# Side-chain replacements in a nanobody designed against iml2

The target was inclusion body clearance protein iml2 from Pseudocercospora, possibly a single domain of it.

Target sequence: MMSLAEDLTPRYFQNRTLSDLDAHAKIKHAVYQIDYAQKCFAAGDFTSCKGACEEIVSLPEEGRSKAIRAKAYMLLARAEVEGVWWQRSSNAQHALECWDLVIERDSSAHSRFPIDQALKYRIEAEKMYKEAQRAGVDIAAACAERSRFFQATSSQGLKNKTSATLL

Starting nanobody, numbered sequentially rather than by an antibody scheme: QVQLVESGGGLVQPGGRLRLSCAASGFTGSIAYMQWYRQSPGTERELVAAILIRSGPSDYGDSVKGRFTISRDNAKTTVYLEMNSLKPEDTATYYCSAYAKRKSYWGRGTQVTVSS

Predicted starting complex, target first:
Amino acid sequence: MMSLAEDLTPRYFQNRTLSDLDAHAKIKHAVYQIDYAQKCFAAGDFTSCKGACEEIVSLPEEGRSKAIRAKAYMLLARAEVEGVWWQRSSNAQHALECWDLVIERDSSAHSRFPIDQALKYRIEAEKMYKEAQRAGVDIAAACAERSRFFQATSSQGLKNKTSATLL
Amino acid sequence: QVQLVESGGGLVQPGGRLRLSCAASGFTGSIAYMQWYRQSPGTERELVAAILIRSGPSDYGDSVKGRFTISRDNAKTTVYLEMNSLKPEDTATYYCSAYAKRKSYWGRGTQVTVSS
């Protein structure tokens, strides 16, 4: 079922200097928040999942939380969590940007994040982005077809006005 | 002047093999990862494979797993795509991509045609 810290509490959070304690405490809180969001998702509580993820992405970024922010955006890109296709697309794009920064920063002497895991998540985020874009194309096509149908029937007056759903 | 030059494309029969190469030059900083994408007429670009240049891990698109292998040459800034058990649906223009300094760079592509 759940592994609290398998993806998020890597060894690189250890051996911190004293000056890093507040930053480390912020990372621990974000780890708890993303874990909570993931559990909510698994339980089908998409409202709580969404709220937790929105909190994570709304906070000012503290250097070493890019992976947690990326995971929150990936949950916000799920159709179960966000019903609006353009918002899912935006969230997936933000996840992609975060994963690219995680991968780029791994070359730093300060980070030992599991880089192969970041590549896997980036590939999944790109898939989510394409799925959201496809949903938008499908909706636009459906709207165009409905508009053509409505126009084709309008030569007989407004007979179908009550059945027309404008998007 | 950053360049990505793909080569090794061609015509091959179903079940055949090809090896694509992508030579990267002109980069002033390190490349984080390189990728292969492909695109057939009338379709959107599809991820084929990706590799982390410094550390080596790779991953693949679902349609090519088990048939294609991405690799790198540590002595050169070159990545390869070994394509086995080729099918007609693998027919596409194959593009090399590299991510460096927060930018994506693209090659001009090389054509792969799988046909009897």

All structures and changes in binding described here were computed, and none was measured.

## Y to R at position 33, P to R at position 57

With both arginines in place, the binder was predicted to bind far worse, and no reliable pose emerged. In CDR1, Y33 had hydrogen-bonded to target D100 and R122 and packed against both and I103, while P57 in CDR2 had rested on target D116. Arginine at 33 would remove the ring and bring positive charge near target R122, a possible cause of the loss.

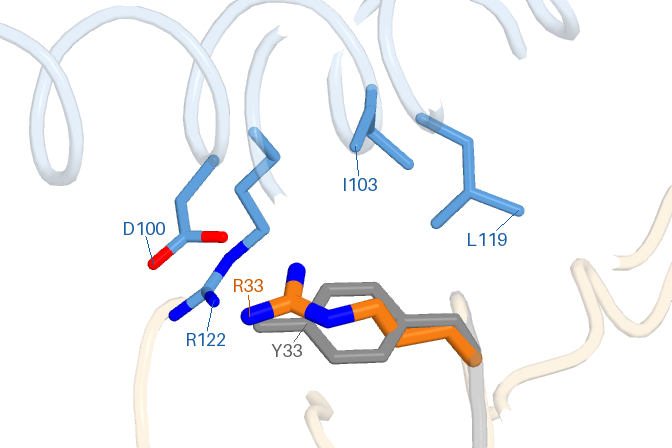
Y to R at position 33, laid onto the parent pose near target D100, I103, L119 and R122, with the old side chain gray, the new one orange and target residues blue. Only one of the repeated predictions is pictured each time, with dashes for its possible hydrogen bonds; the text counts only contacts that most of the models share.

## Q to T at position 35, L to M at position 52

This mutant looked like a wash in the prediction and was not retained. Binder Q35 in CDR1 had only grazed target R122 and E126, and threonine made no lasting contact. In CDR2, methionine preserved the leucine's packing on target I115 and L119 and also reached I103, suggesting that a flexible hydrophobic chain fitted this patch. Binder L47 gained contact with target E126.

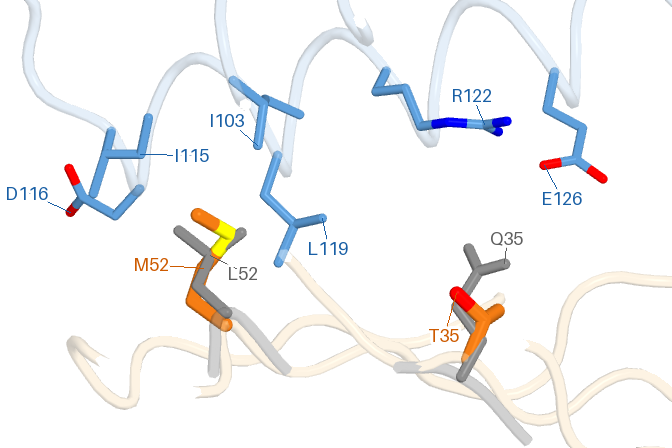
L to M at position 52 and Q to T at position 35, with target I103, I115, D116, L119, R122 and E126.

## Y to W at position 33, L to F at position 52

These replacements were expected to weaken binding greatly, and the complex could not be modelled with confidence. Tryptophan lacked the hydroxyl that binder Y33 could offer target D100 and R122, and phenylalanine put a rigid ring where leucine had met target I115 and L119. Both enlarged the side chain, so crowding may have contributed.

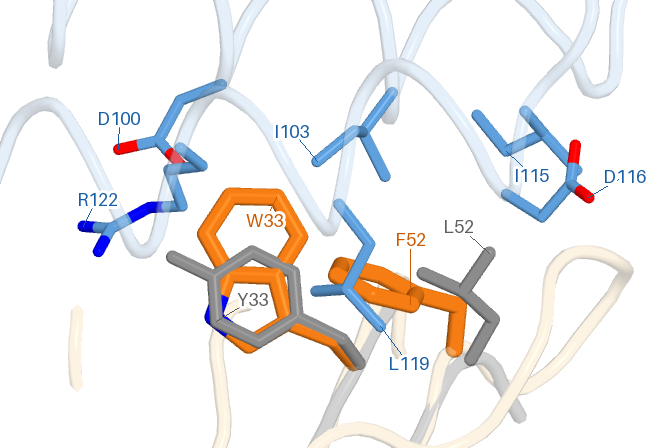
Y to W at position 33 and L to F at position 52, laid onto the parent pose with target D100, I103, I115, D116, L119 and R122.

## R to D at position 54, R to E at position 102

Carrying both acidic residues, the binder formed a far weaker predicted interaction than the parent sequence, with no dependable pose. R54 in CDR2 had packed on target S107. R102 in CDR3 had packed on target L101 and shared a backbone hydrogen bond with E104. Reversing the charges could have caused repulsion from an acidic surface that included target D100 and E104.

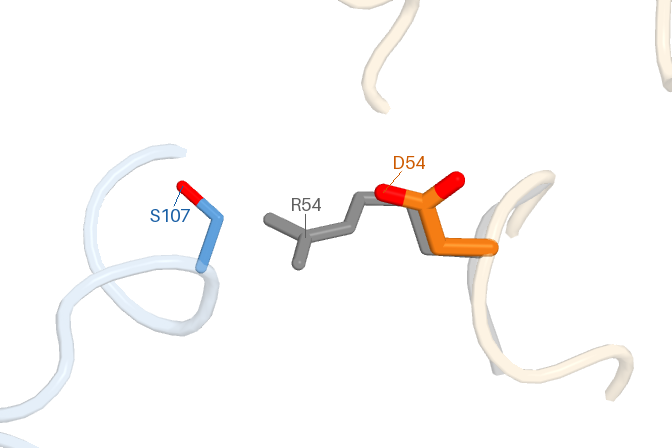
R to D at position 54, laid onto the parent pose beside target S107.

## R to E at position 54, Y to F at position 99

One would expect this variant to bind about as tightly as the parent sequence, which was kept. Binder E54 only brushed target S107, while F99 in CDR3 packed on target D100 as tyrosine had. Neither the positive charge at 54 nor the hydroxyl at 99 appeared essential, which shifted suspicion for the preceding loss toward position 102.

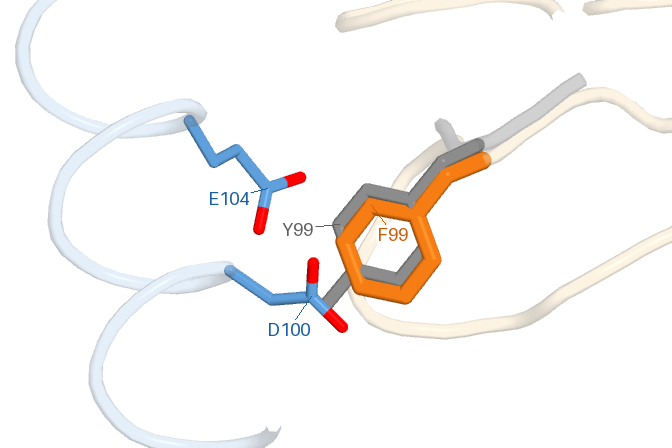
Y to F at position 99, with target D100 and E104.

## D to V at position 59, R to K at position 102

The pair left the nanobody a far weaker predicted binder, without a trustworthy pose. D59 in CDR2 had lain against target I123, which might have suited valine, and lysine preserved the charge of binder R102 near target E104. The earlier contacts offered no clear explanation, although arginine's shape may have mattered as well as its charge.

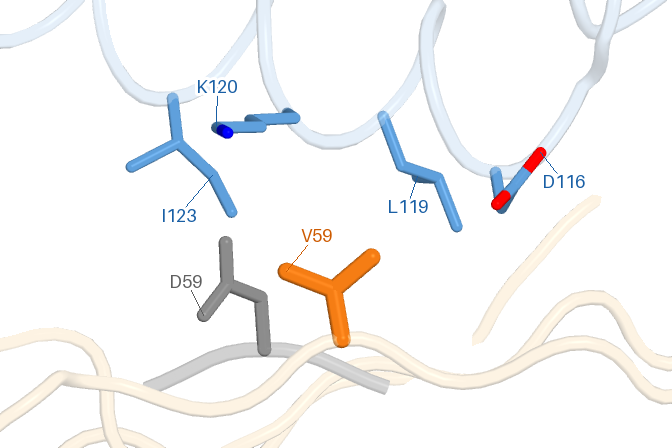
D to V at position 59, with target D116, L119, K120 and I123.

## A to K at position 32, S to H at position 55

With lysine and histidine in place, the binder was predicted to bind better, and it became the parent sequence. A32 in CDR1 had scarcely reached target I103, and S55 in CDR2 had scarcely reached I115. The new lysine packed on target E104 and hydrogen-bonded to its backbone, while the histidine packed on target I115 and hydrogen-bonded to D106. Longer polar side chains apparently bridged gaps, though their separate contributions were unresolved.

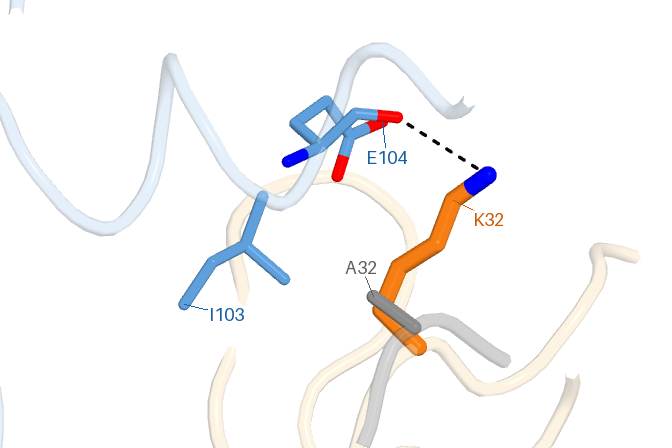
A to K at position 32, with target I103 and E104.

## Y to N at position 33, L to S at position 52

This mutant looked like a large step backward in the prediction, which yielded no convincing complex. Asparagine could form hydrogen bonds but probably lacked the reach of binder Y33 toward target D100 and R122. Serine offered little of the hydrophobic surface that binder L52 had laid on target I115 and L119.

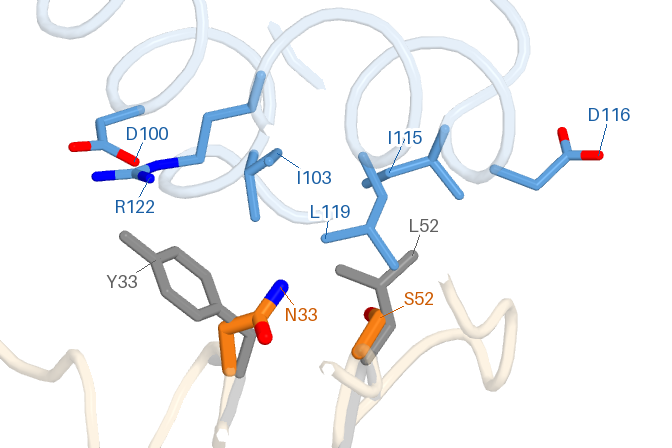
Y to N at position 33 and L to S at position 52, laid onto the parent pose with target D100, I103, I115, D116, L119 and R122.

## A to F at position 50, P to S at position 57

These CDR2 replacements were expected to weaken binding severely, and the pose became uncertain. Binder A50 had already touched target L119 with only a methyl group, so a ring may not have fitted. Serine also removed the backbone constraint of the proline that had met target D116, and the two effects could not be separated.

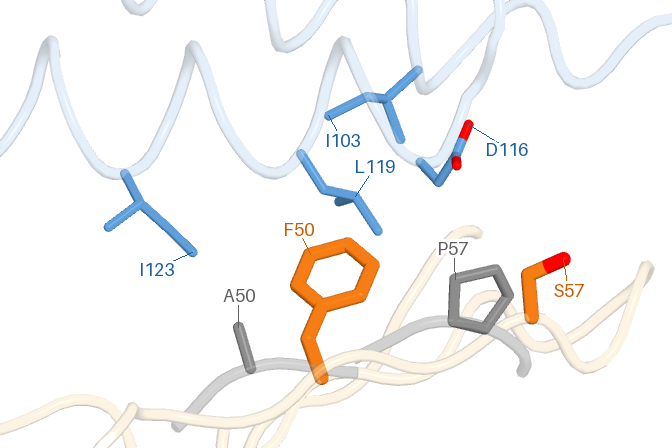
A to F at position 50 and P to S at position 57, with target I103, D116, L119 and I123.

## Y to F at position 33, R to Y at position 102

Carrying these aromatic replacements, the binder formed a much weaker modelled interaction than the parent sequence and could not be placed reliably. Phenylalanine retained the ring at 33 but lost the hydroxyl available to target D100 and R122. Binder R102 touched target L101 and E104 only lightly in this parent, yet its lost charge might also have counted.

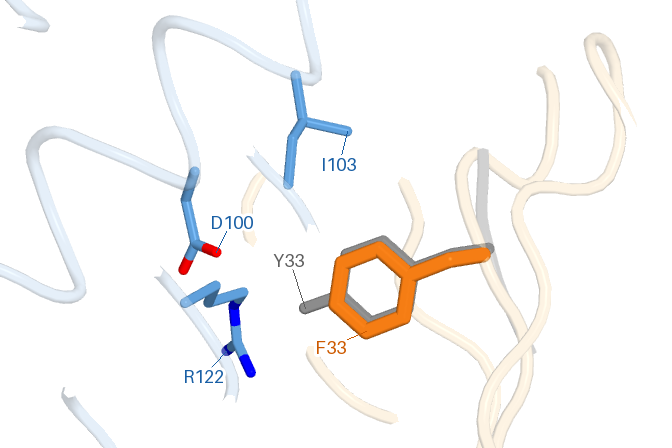
Y to F at position 33, with target D100, I103 and R122.

## K to G at position 32, D to W at position 59

One would expect this variant to bind far more weakly, and it had no credible pose. Glycine removed the lysine side chain that had engaged target E104. Binder D59, which in this parent formed a salt bridge with target K120 and packed on I123, gave way to a very bulky, uncharged residue. Either replacement could have been responsible.

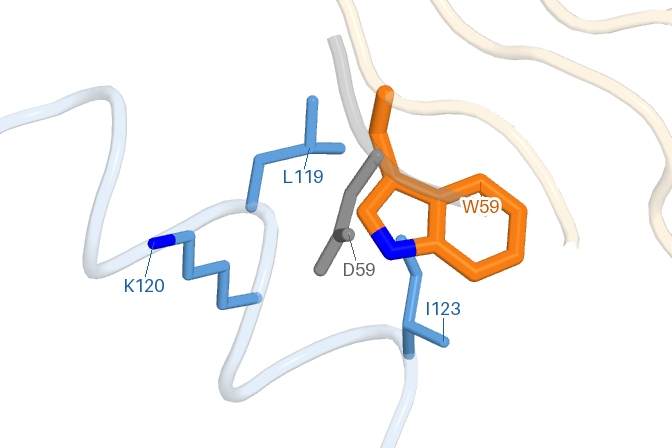
D to W at position 59, with target L119, K120 and I123.

## A to W at position 50, Y to W at position 99

The two tryptophans left the nanobody a much poorer predicted binder, with its placement unresolved. Binder A50 had packed on target L119, and Y99 on target D100. A second failure with a large ring at 50 suggested limited room there, although enlargement at 99 may have added to the problem.

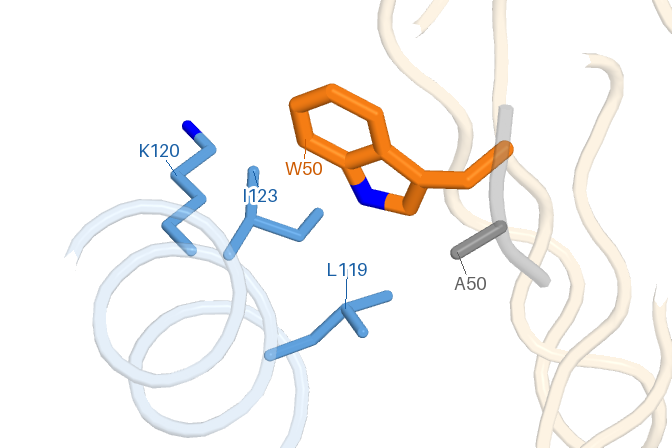
A to W at position 50, with target L119, K120 and I123.

## K to V at position 32, H to G at position 55

With valine and glycine in place, the binder was predicted to bind far worse and lacked a well-defined pose. Neither side chain could reproduce the hydrogen bonds from binder K32 to the target E104 backbone or from H55 to target D106. Because alanine and serine had supported a pose here, lost contacts seemed an incomplete explanation, and altered loop conformations may have contributed.

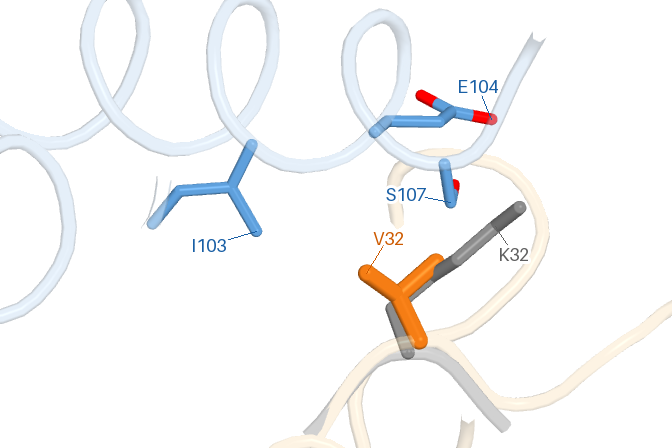
K to V at position 32, with target I103, E104 and S107.

## G to S at position 29, P to A at position 57

This mutant looked like a large improvement in the prediction and became the parent sequence. The contacts did not explain the gain: position 29 in CDR1 stayed without steady target contact, and binder A57 packed on target D116 as proline had. Removing a glycine and a proline may have let the loops settle more favorably.

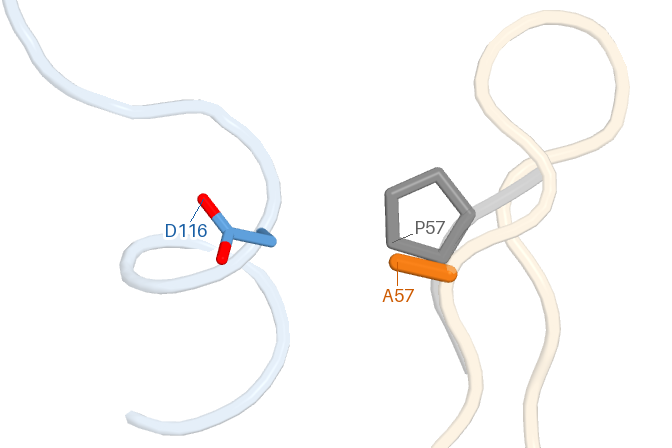
P to A at position 57, with target D116.

## Y to N at position 99, K to H at position 101

These CDR3 replacements were expected to weaken binding and were not retained. Binder H101 hydrogen-bonded to target E104, which lysine had barely reached in this parent, and binder R102 gained contact with target D100. Asparagine, however, all but lost the tyrosine's packing on D100. Given the earlier tolerance of phenylalanine, the missing ring at 99 was a plausible cause, as was the reduced charge at 101.

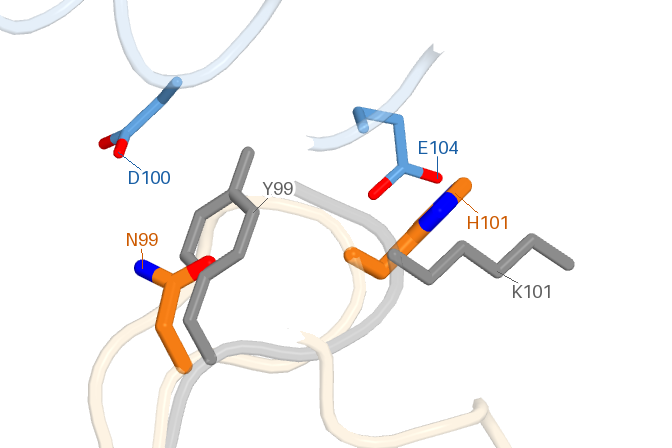
Y to N at position 99 and K to H at position 101, with target D100 and E104.

## D to F at position 59, S to T at position 104

Carrying both replacements, the binder formed a stronger predicted interaction and became the parent sequence. Binder F59 gave up the salt bridge to target K120 but packed across D116, L119, K120 and I123. Binder Y33 gained target L119 and L52 gained D116, whereas A50 and A57 lost those respective contacts and D62 lost a salt bridge to target K127. Neither serine nor threonine at 104 in CDR3 steadily touched the target, so the ring's broad packing was the likelier, though unproven, source of the gain.

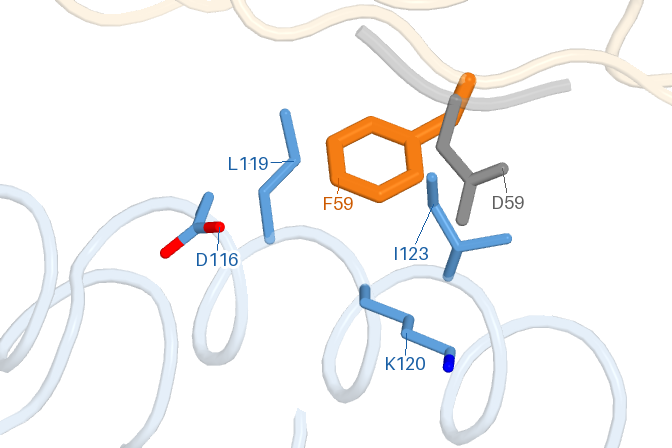
D to F at position 59, with target D116, L119, K120 and I123.

## Y to I at position 33, F to S at position 59

One would expect this variant to bind far more weakly than the parent sequence, and it was set aside. Binder I33 lost both of the tyrosine's hydrogen bonds and touched only target R122, while S59 touched only L119. Framework Y37 lost its packing on target E126, and R45 its backbone hydrogen bond to K130. New contacts, including a salt bridge from binder K32 to target E104 and a hydrogen bond from Y99 to target D100, apparently could not compensate.

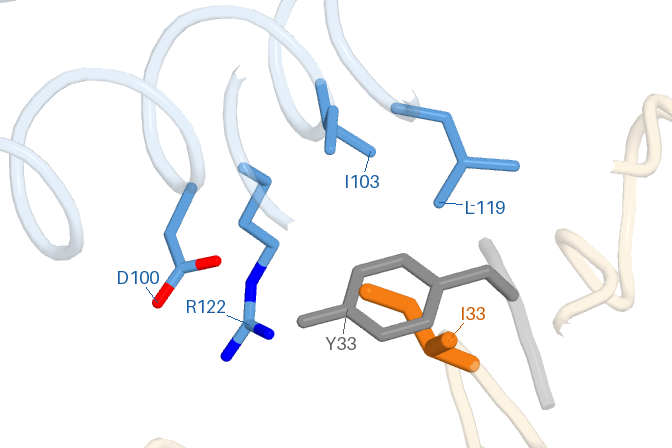
Y to I at position 33, with target D100, I103, L119 and R122.

## The resulting design and the preferences of the target

The best design carried S29, K32, H55, A57, F59 and T104. It was predicted to bind far better than the starting nanobody, with a confidently modelled interface.

Final sequence: QVQLVESGGGLVQPGGRLRLSCAASGFTSSIKYMQWYRQSPGTERELVAAILIRHGASFYGDSVKGRFTISRDNAKTTVYLEMNSLKPEDTATYYCSAYAKRKTYWGRGTQVTVSS

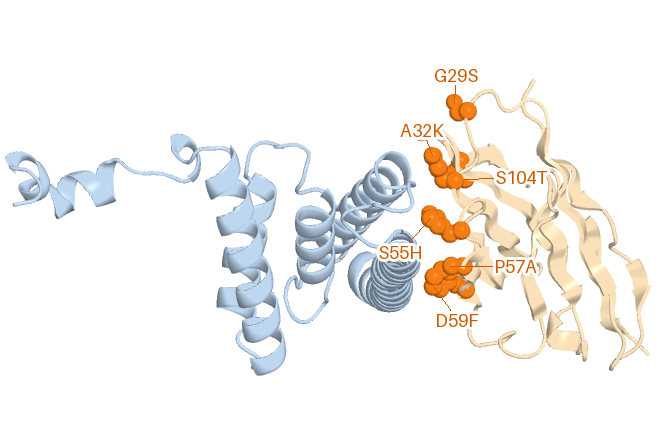
The whole final complex, with the target pale blue, the binder pale orange and side chains differing from the start as orange spheres.

The predictions favored tyrosine at binder position 33, hydrogen-bonding to target D100 and R122 and packing on I103 and L119. On the helical stretch from target I115 to I123, they favored leucine or methionine at binder position 52, histidine at 55 and phenylalanine at 59. Around target D100 and E104, they favored lysine at binder position 32, tyrosine or phenylalanine at 99 and arginine at 102. Serine at 29 and alanine at 57 were favored together. The unvaried framework residues Y37, R45 and L47 completed the interface against target E126, K130 and I123, respectively.

The predictions argued against replacing binder Y33 or R102, placing large rings at 50, shortening 32, or putting small polar residues at 52, 59 or 99. Because every round paired two replacements, each of these preferences remained an inference.